# Edits to a minibinder against a bacterial plasmid mobilization protein

The target is a bacterial plasmid mobilization protein.

Target sequence: RKERKQISFRVNESEYEKLKQSAETLHMSVPAFVKKKAQGSRLVAPKFDKDKQQSIVKELSSLGNIVNQVAKYYNKRYKEGRNPRIMDLNRNLTQIREILNDIWQQLK

Starting binder sequence: SDEELEKDAEEILRLVVRIAIKLGKPEENLKLWEELGEVLKGVAKILGYKDPEEFFEFFSEIAKEEFAKNPEEAKKNGITPEKALEQFRKILKE

The predicted pose of the binder on its target:
């Protein structure tokens, strides 16, 4: 026997069907596909070290909290009026929130 | 109130600068620097700035203050106030 170690893990049905479909497309067994994928895939190294990443994420979270507080305050204060300034403010705040989420995704 | 909005917007700008200092050299993290620049554009709109140069002048003073608070971190990350402001000015003109 060339291979002396066994790795076992469980997946849910949805995960299994995706693995099975991928393996069938490549004419491989599921175990062989998973092993080859794990051996051939590069884990993406973090762009920053752990301490730097955590520091950036902390500041990004603080920024997001303030954006949400501004949105909450002005929406509550002007909720019952159709104020064009508030509608424009909400559009800009939504855009900022989307940018922050994209930055967050790049750091993961 | 307008005073409360300006205070919150200023804090957003300070946090953007702190993040930029941690990112370091723009050429190494260009996409993230561009995203921070887009946040700055959004804040400029919130504050009612029509002229990017007027907003940049306001932002520049905040950025210089933030760089002065932690010059060793900026040095460690290879970024100066001048380089950061040059990069943000370029993005704001887009």
């Amino acid at each position: 026997r060339k291979e002396r170690k066994q790795i076992s893990f469980r997946v849910n049905e949805s995960e299994y069907e995706k693995l099975k479909q991928s393996a069938e497309t490549l004419h491989m067994s599921v175990p062989a596909f998973v092993k080859k994928k794990a051996q051939g895939s590069r884990l993406v190294a973090p762009k920053f070290d752990k301490d730097k990443q955590q520091s950036i994420v902390k500041e990004l979270s603080s920024l997001g909290n303030i954006v949400n507080q501004v949105a909450k305050y002005y929406n509550k204060r002007y909720k019952e009026g159709r104020n064009p300034r508030i509608m424009d403010l909400n559009r800009n705040l939504t855009q900022i929130r989307e940018i922050l989420n994209d930055i967050w995704q790049q750091l993961k | 109130s307008d005073e409360e909005l300006e205070k919150d917007a200023e804090e957003i700008l300070r946090l953007v600068v702190r993040i930029a200092i941690k990112l370091g050299k723009p050429e190494e993290n260009l996409k993230l620097w561009e995203e921070l620049g887009e946040v700055l554009k959004g804040v400029a709109k919130i504050l009612g700035y029509k002229d990017p140069e007027e907003f940049f002048e306001f932002f520049s003073e905040i950025a210089k203050e933030e760089f002065a608070k932690n010059p060793e971190e900026a040095k460690k990350n290879g970024i100066t106030p001048e380089k950061a402001l040059e990069q943000f000015r370029k993005i704001l003109k887009e």

All structures and binding effects described here are computed predictions, not experimental measurements.

## N to Q at position 77

Changing N to Q at position 77, in the binder's fourth helix, leaves predicted affinity about the same. Both amides hydrogen bond to target K52, so the extra methylene appears to be accommodated without benefit. The starting sequence remains the best design so far.

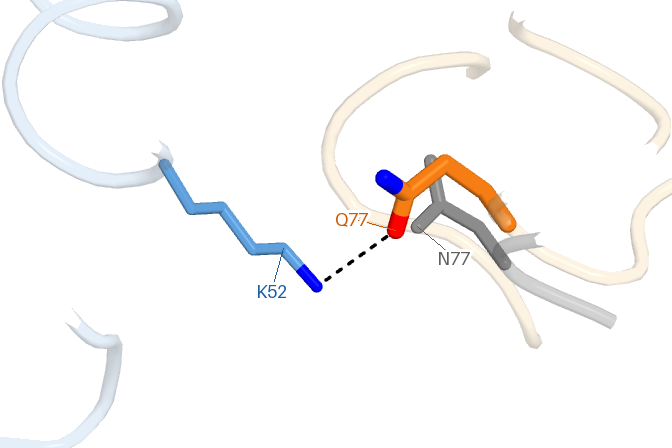
Binder N to Q at position 77 near target K52, with the old side chain gray, the new one orange and the target blue. These views use one predicted model apiece and draw its polar contacts as dashes; the description keeps to bonds found in a majority of the models.

## E to K at position 35

In the binder's second helix, E to K at position 35 is predicted to improve binding greatly. E35 holds a negative charge close to target D102 while resting against it and I103. K35 forms a salt bridge with D102 and lies along target I99 and I103. Replacing repulsion with attraction probably contributes to the gain, and the edit is carried forward.

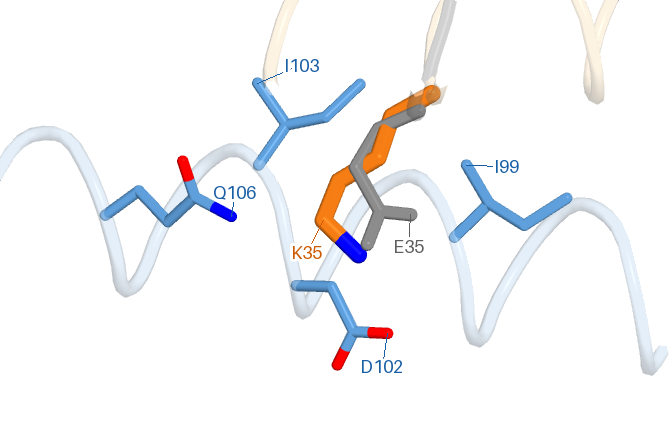
Binder E to K at position 35, with target I99, D102, I103 and Q106.

## D to L at position 2

With D to L at position 2, early in its first helix, the binder is far less likely to bind, by the model. In the best design so far, D2 forms a salt bridge with target R77, which leucine cannot do. The variant has no reliably modelled arrangement on the target, so its contacts cannot be interpreted. D2 is kept.

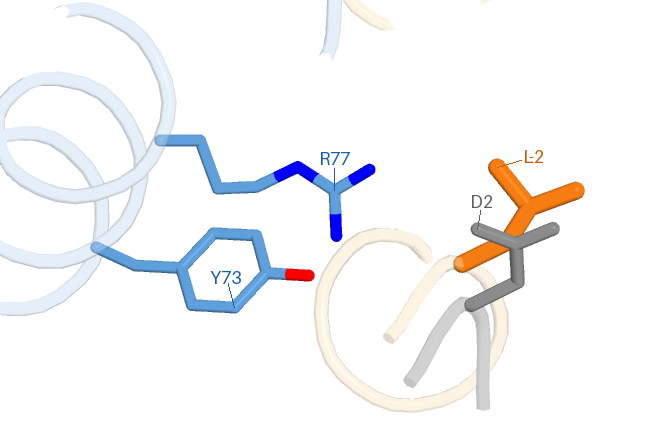
Binder D to L at position 2, with target Y73 and R77.

## K to A at position 35

The predicted effect of K to A at position 35 is strongly negative. Alanine lacks both the charge that pairs with target D102 and the length that covers I99 and I103. The model cannot place this variant with confidence, but the result suggests that merely avoiding an acid here is insufficient. K35 stays.

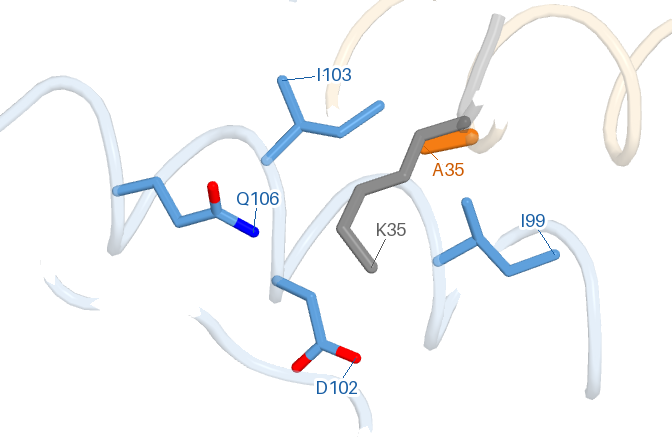
Binder K to A at position 35, with target I99, D102, I103 and Q106.

## D to Q at position 2

Predicted affinity decreases sharply with D to Q at position 2. The salt bridge to target R77 gives way to a backbone hydrogen bond with Y73, and binder E28 loses its backbone hydrogen bond with target K47. Since polar glutamine fares poorly, as leucine does, the negative charge probably matters. The edit is discarded.

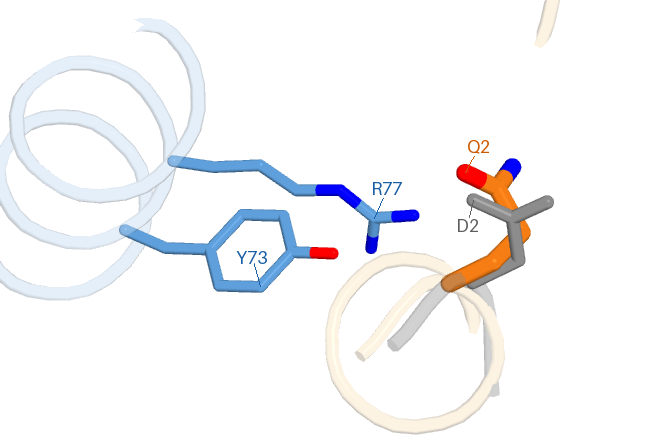
Binder D to Q at position 2, with target Y73 and R77.

## L to Q at position 15

L to Q at position 15, in the first helix, is predicted to impair binding. Both residues sit against target S62 and L63, and Q15 adds a hydrogen bond to the L63 backbone. That bond may not repay the cost of moving an amide out of water and against a leucine. Binder L5 also loses contact with target V70, while binder I46 gains contact with N92. L15 is retained.

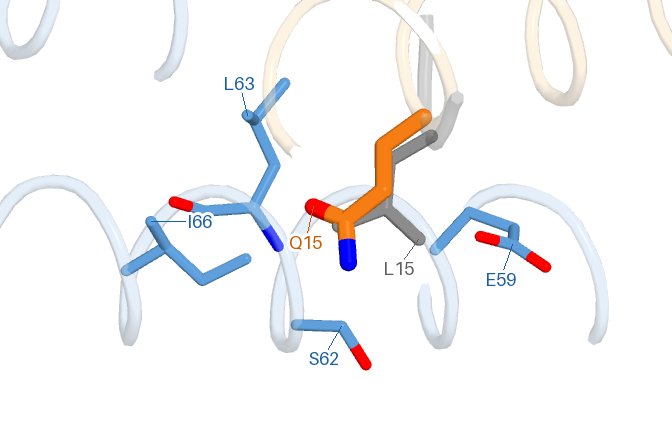
Binder L to Q at position 15, with target E59, S62, L63 and I66.

## E to R at position 38

For E to R at position 38, in the second helix, the predicted effect is roughly neutral. Either side chain leans on target I99, and neither forms a salt bridge with the target, which may explain why reversing the charge matters so little. E38 is kept.

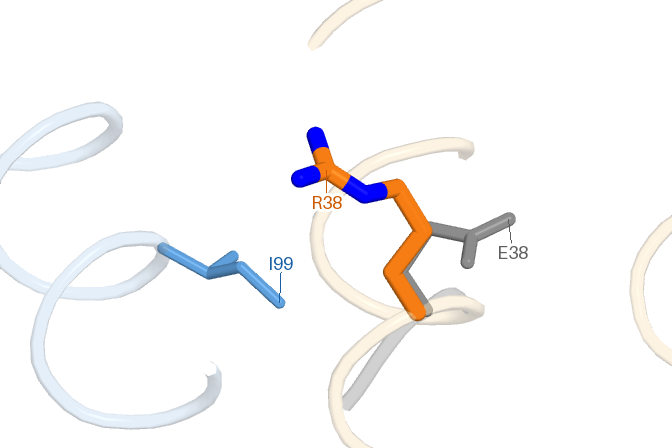
Binder E to R at position 38, with target I99.

## K to N at position 45

The variant with K to N at position 45 is about as likely to bind, by the model, as the best design so far. K45, in the second helix, rests against target N92, which the shorter asparagine only grazes. Binder I46 picks up contact with N92, perhaps compensating, while binder L5 loses target V70. The edit is not adopted.

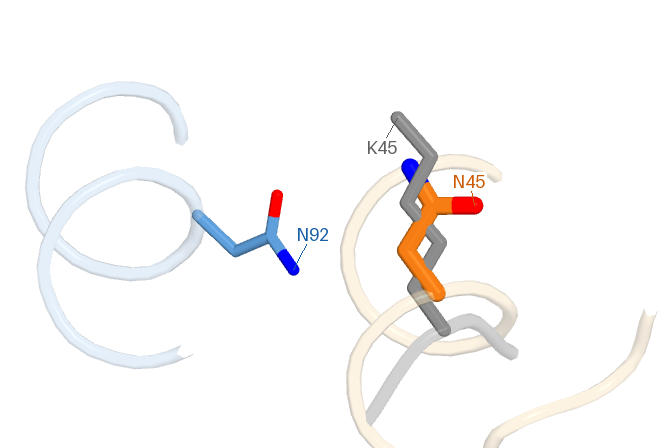
Binder K to N at position 45, with target N92.

## S to L at position 1

At the binder's N-terminus, S to L at position 1 is predicted to impair binding severely. S1 has no consistent target contact in the best design so far, and L1 only brushes target R85. The backbone hydrogen bond between binder E28 and target K47 disappears, but these contacts do not explain so large an effect. S1 stays.

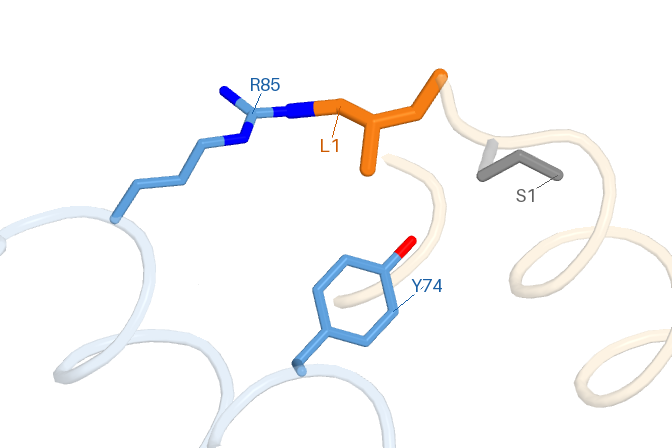
Binder S to L at position 1, with target Y74 and R85 and the old binder superimposed on the new pose.

## V to M at position 43

V to M at position 43, in the second helix, makes the design much less likely to bind, by the model. V43 makes only marginal contact with target I96, and the variant yields no dependable model of the complex. The longer methionine might crowd the interface or the binder's own helices, though no contacts are available to confirm this. V43 is retained.

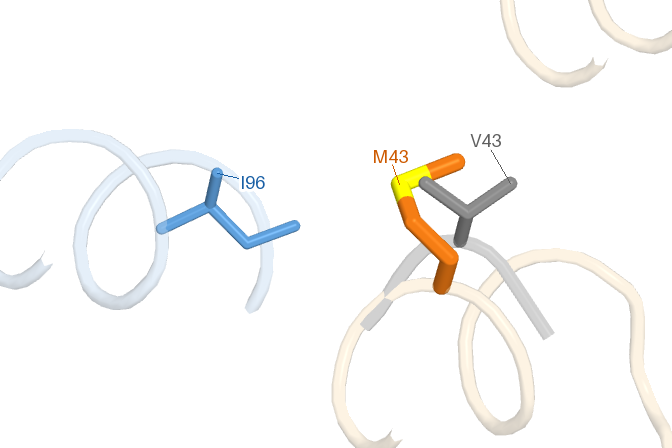
Binder V to M at position 43, with target I96.

## L to I at position 23

Predicted affinity increases with L to I at position 23, in the first helix. Both side chains make hydrophobic contact with F48 in a target loop. Isoleucine branches closer to the backbone and may fit the ring better, although the contacts themselves show no difference. I23 joins K35 in the best design so far.

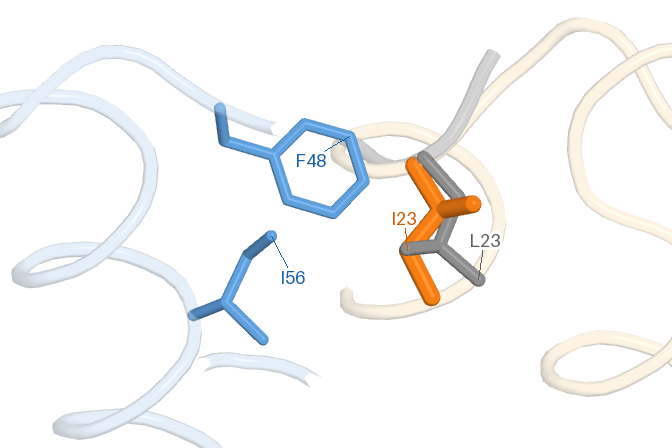
Binder L to I at position 23, with target F48 and I56.

## G to I at position 42

The predicted effect of G to I at position 42, in the second helix, is positive. Glycine offers only a backbone hydrogen bond with target N92, whereas isoleucine nestles against N92, Q95 and I96, plausibly filling vacant space with nonpolar surface. Binder I46 gains contact with target L89 and N92 as binder K45 loses N92, and binder L5 trades contact with target V70 for a backbone hydrogen bond with Y74. The edit is carried forward.

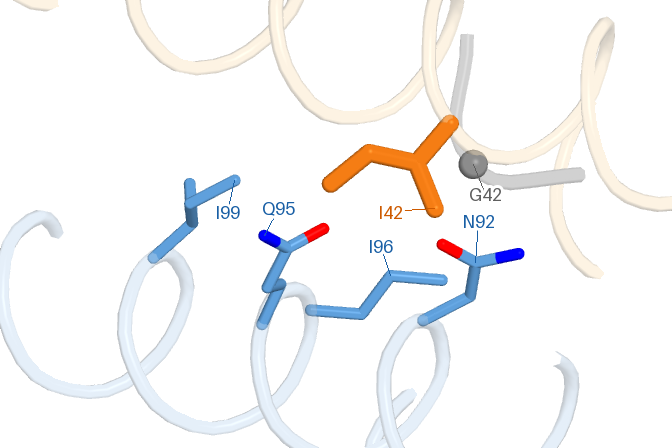
Binder G to I at position 42, with target N92, Q95, I96 and I99.

## L to V at position 36

L to V at position 36, in the second helix, is predicted to leave binding essentially unchanged. Both residues only skim target I103, so shortening the side chain probably sacrifices little. The backbone hydrogen bond between binder L5 and target Y74 is lost at no evident cost. L36 is kept.

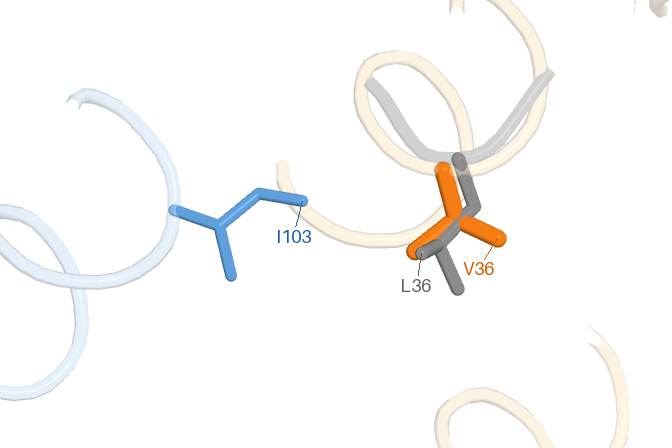
Binder L to V at position 36, with target I103.

## E to Q at position 38

Predicted affinity holds steady with E to Q at position 38. In the best design so far, E38 is only just within reach of target I99, as is its replacement, and binder L5 again loses its bond with target Y74. Together with the arginine variant, this suggests that charge is unimportant here. E38 stays.

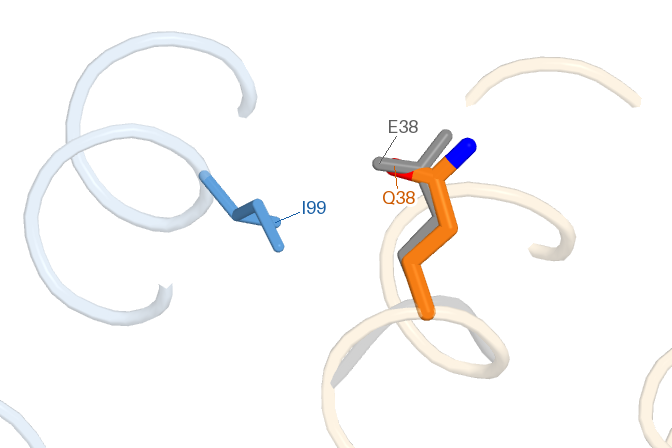
Binder E to Q at position 38, with target I99.

## K to W at position 35

With K to W at position 35, predicted affinity decreases steeply. Tryptophan keeps lysine's contacts with target I99, D102 and I103 and extends to Q106, but forms no salt bridge. The wider contact evidently does not compensate, and the bulky fused rings may fit this site poorly. K35 is retained.

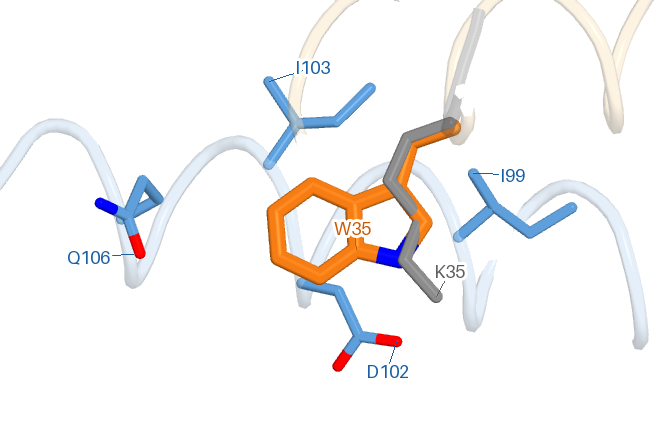
Binder K to W at position 35, with target I99, D102, I103 and Q106.

## L to A at position 32

The predicted effect of L to A at position 32, in the second helix, is large and negative. L32 spans target loop residues K47 and F48 and helix residues I103 and Q106, whereas A32 has only a backbone hydrogen bond with Q106. Binder N29 and K35 also lose close packing with target K47 and D102, respectively, and binder L5 loses its bond with Y74. Leucine appears to anchor this region and is kept.

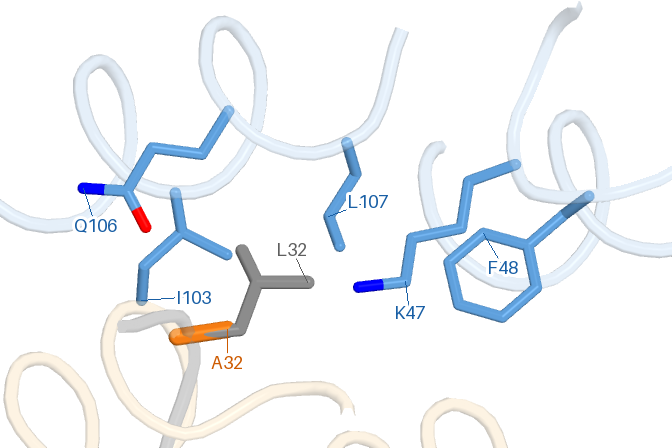
Binder L to A at position 32, with target K47, F48, I103, Q106 and L107.

## K to Y at position 35

K to Y at position 35 leaves the design about equally likely to bind, by the model. Tyrosine covers target I99, D102 and I103 without the salt bridge. Positive charge is therefore apparently dispensable, and losing it cannot alone explain the alanine and tryptophan results. A single aromatic ring may fit well enough to compensate, where alanine is too small and tryptophan too large. K35 stays.

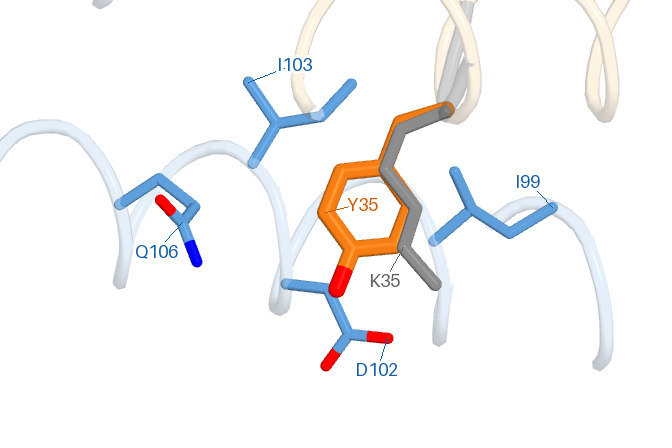
Binder K to Y at position 35, with target I99, D102, I103 and Q106.

## L to R at position 15

Little change in predicted affinity follows L to R at position 15. Where leucine lies against target S62 and L63, arginine touches L63 and I66, hydrogen bonds to S62 and forms a salt bridge with E59. These interactions may offset the cost of a polar group in a way that glutamine's cannot. Binder V39 gains contact with target I96, while binder I12 loses I66. L15 is retained.

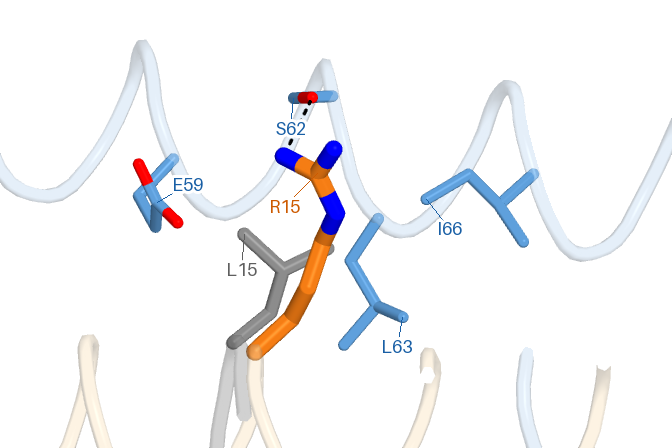
Binder L to R at position 15, with target E59, S62, L63 and I66.

## E to F at position 28

For E to F at position 28, in the second helix, the predicted effect is negligible. E28 has a backbone hydrogen bond with target K47, while F28 makes only glancing contact with that residue. The ring seems to find little target surface to cover, and the edit is not adopted.

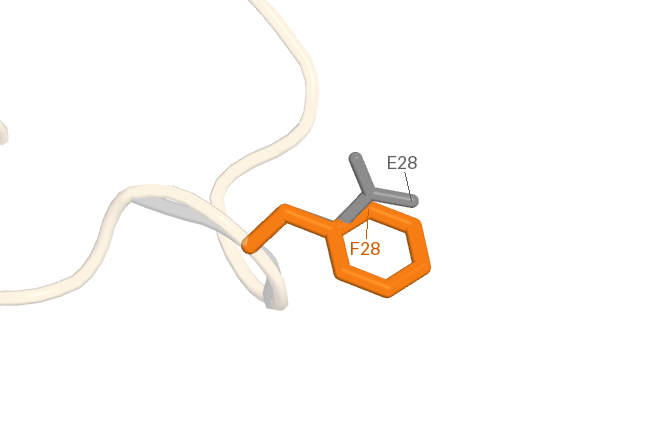
Binder E to F at position 28, with no target residue near enough to be drawn.

## The resulting design and the target's preferences

The best design overall combines E to K at position 35, L to I at position 23 and G to I at position 42. By the model, it is far more likely to bind than the starting design, and its interface is predicted with confidence.

Final binder sequence: SDEELEKDAEEILRLVVRIAIKIGKPEENLKLWEKLGEVLKIVAKILGYKDPEEFFEFFSEIAKEEFAKNPEEAKKNGITPEKALEQFRKILKE

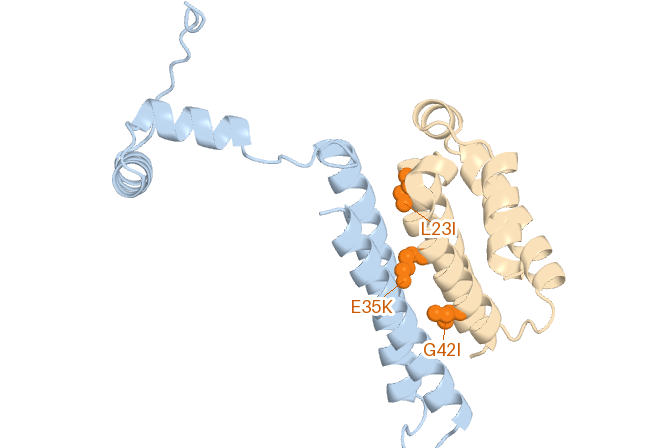
The final complex, with the target pale blue, the binder pale orange and the side chains that differ from the start as orange spheres.

The predictions favor hydrophobic side chains along the binder's first two helices. In the second, they favor leucine at position 32, between target F48 and I103, and isoleucine at position 42, against N92, Q95 and I96. Position 35 suits a side chain that covers target I99 and I103 without repelling D102, with lysine and tyrosine performing comparably. In the first helix, isoleucine is preferred at position 23 against target F48, and position 15 accepts leucine or an arginine that reaches target E59. Binder I12, I19, V39 and I46 add nonpolar contact, and R18 and K22 add polar bonds to target E59 and S55, but none of these is tested by an edit.

At the N-terminus, the predictions favor keeping S1 and an acidic residue at position 2, although the final model shows no steady target contact for D2. Positions 28, 36, 38, 45 and 77 tolerate the edits tried without a predicted gain. The model disfavors leucine at position 1, leucine or glutamine at 2, glutamine at 15, alanine at 32, methionine at 43, and glutamate, alanine or tryptophan at 35.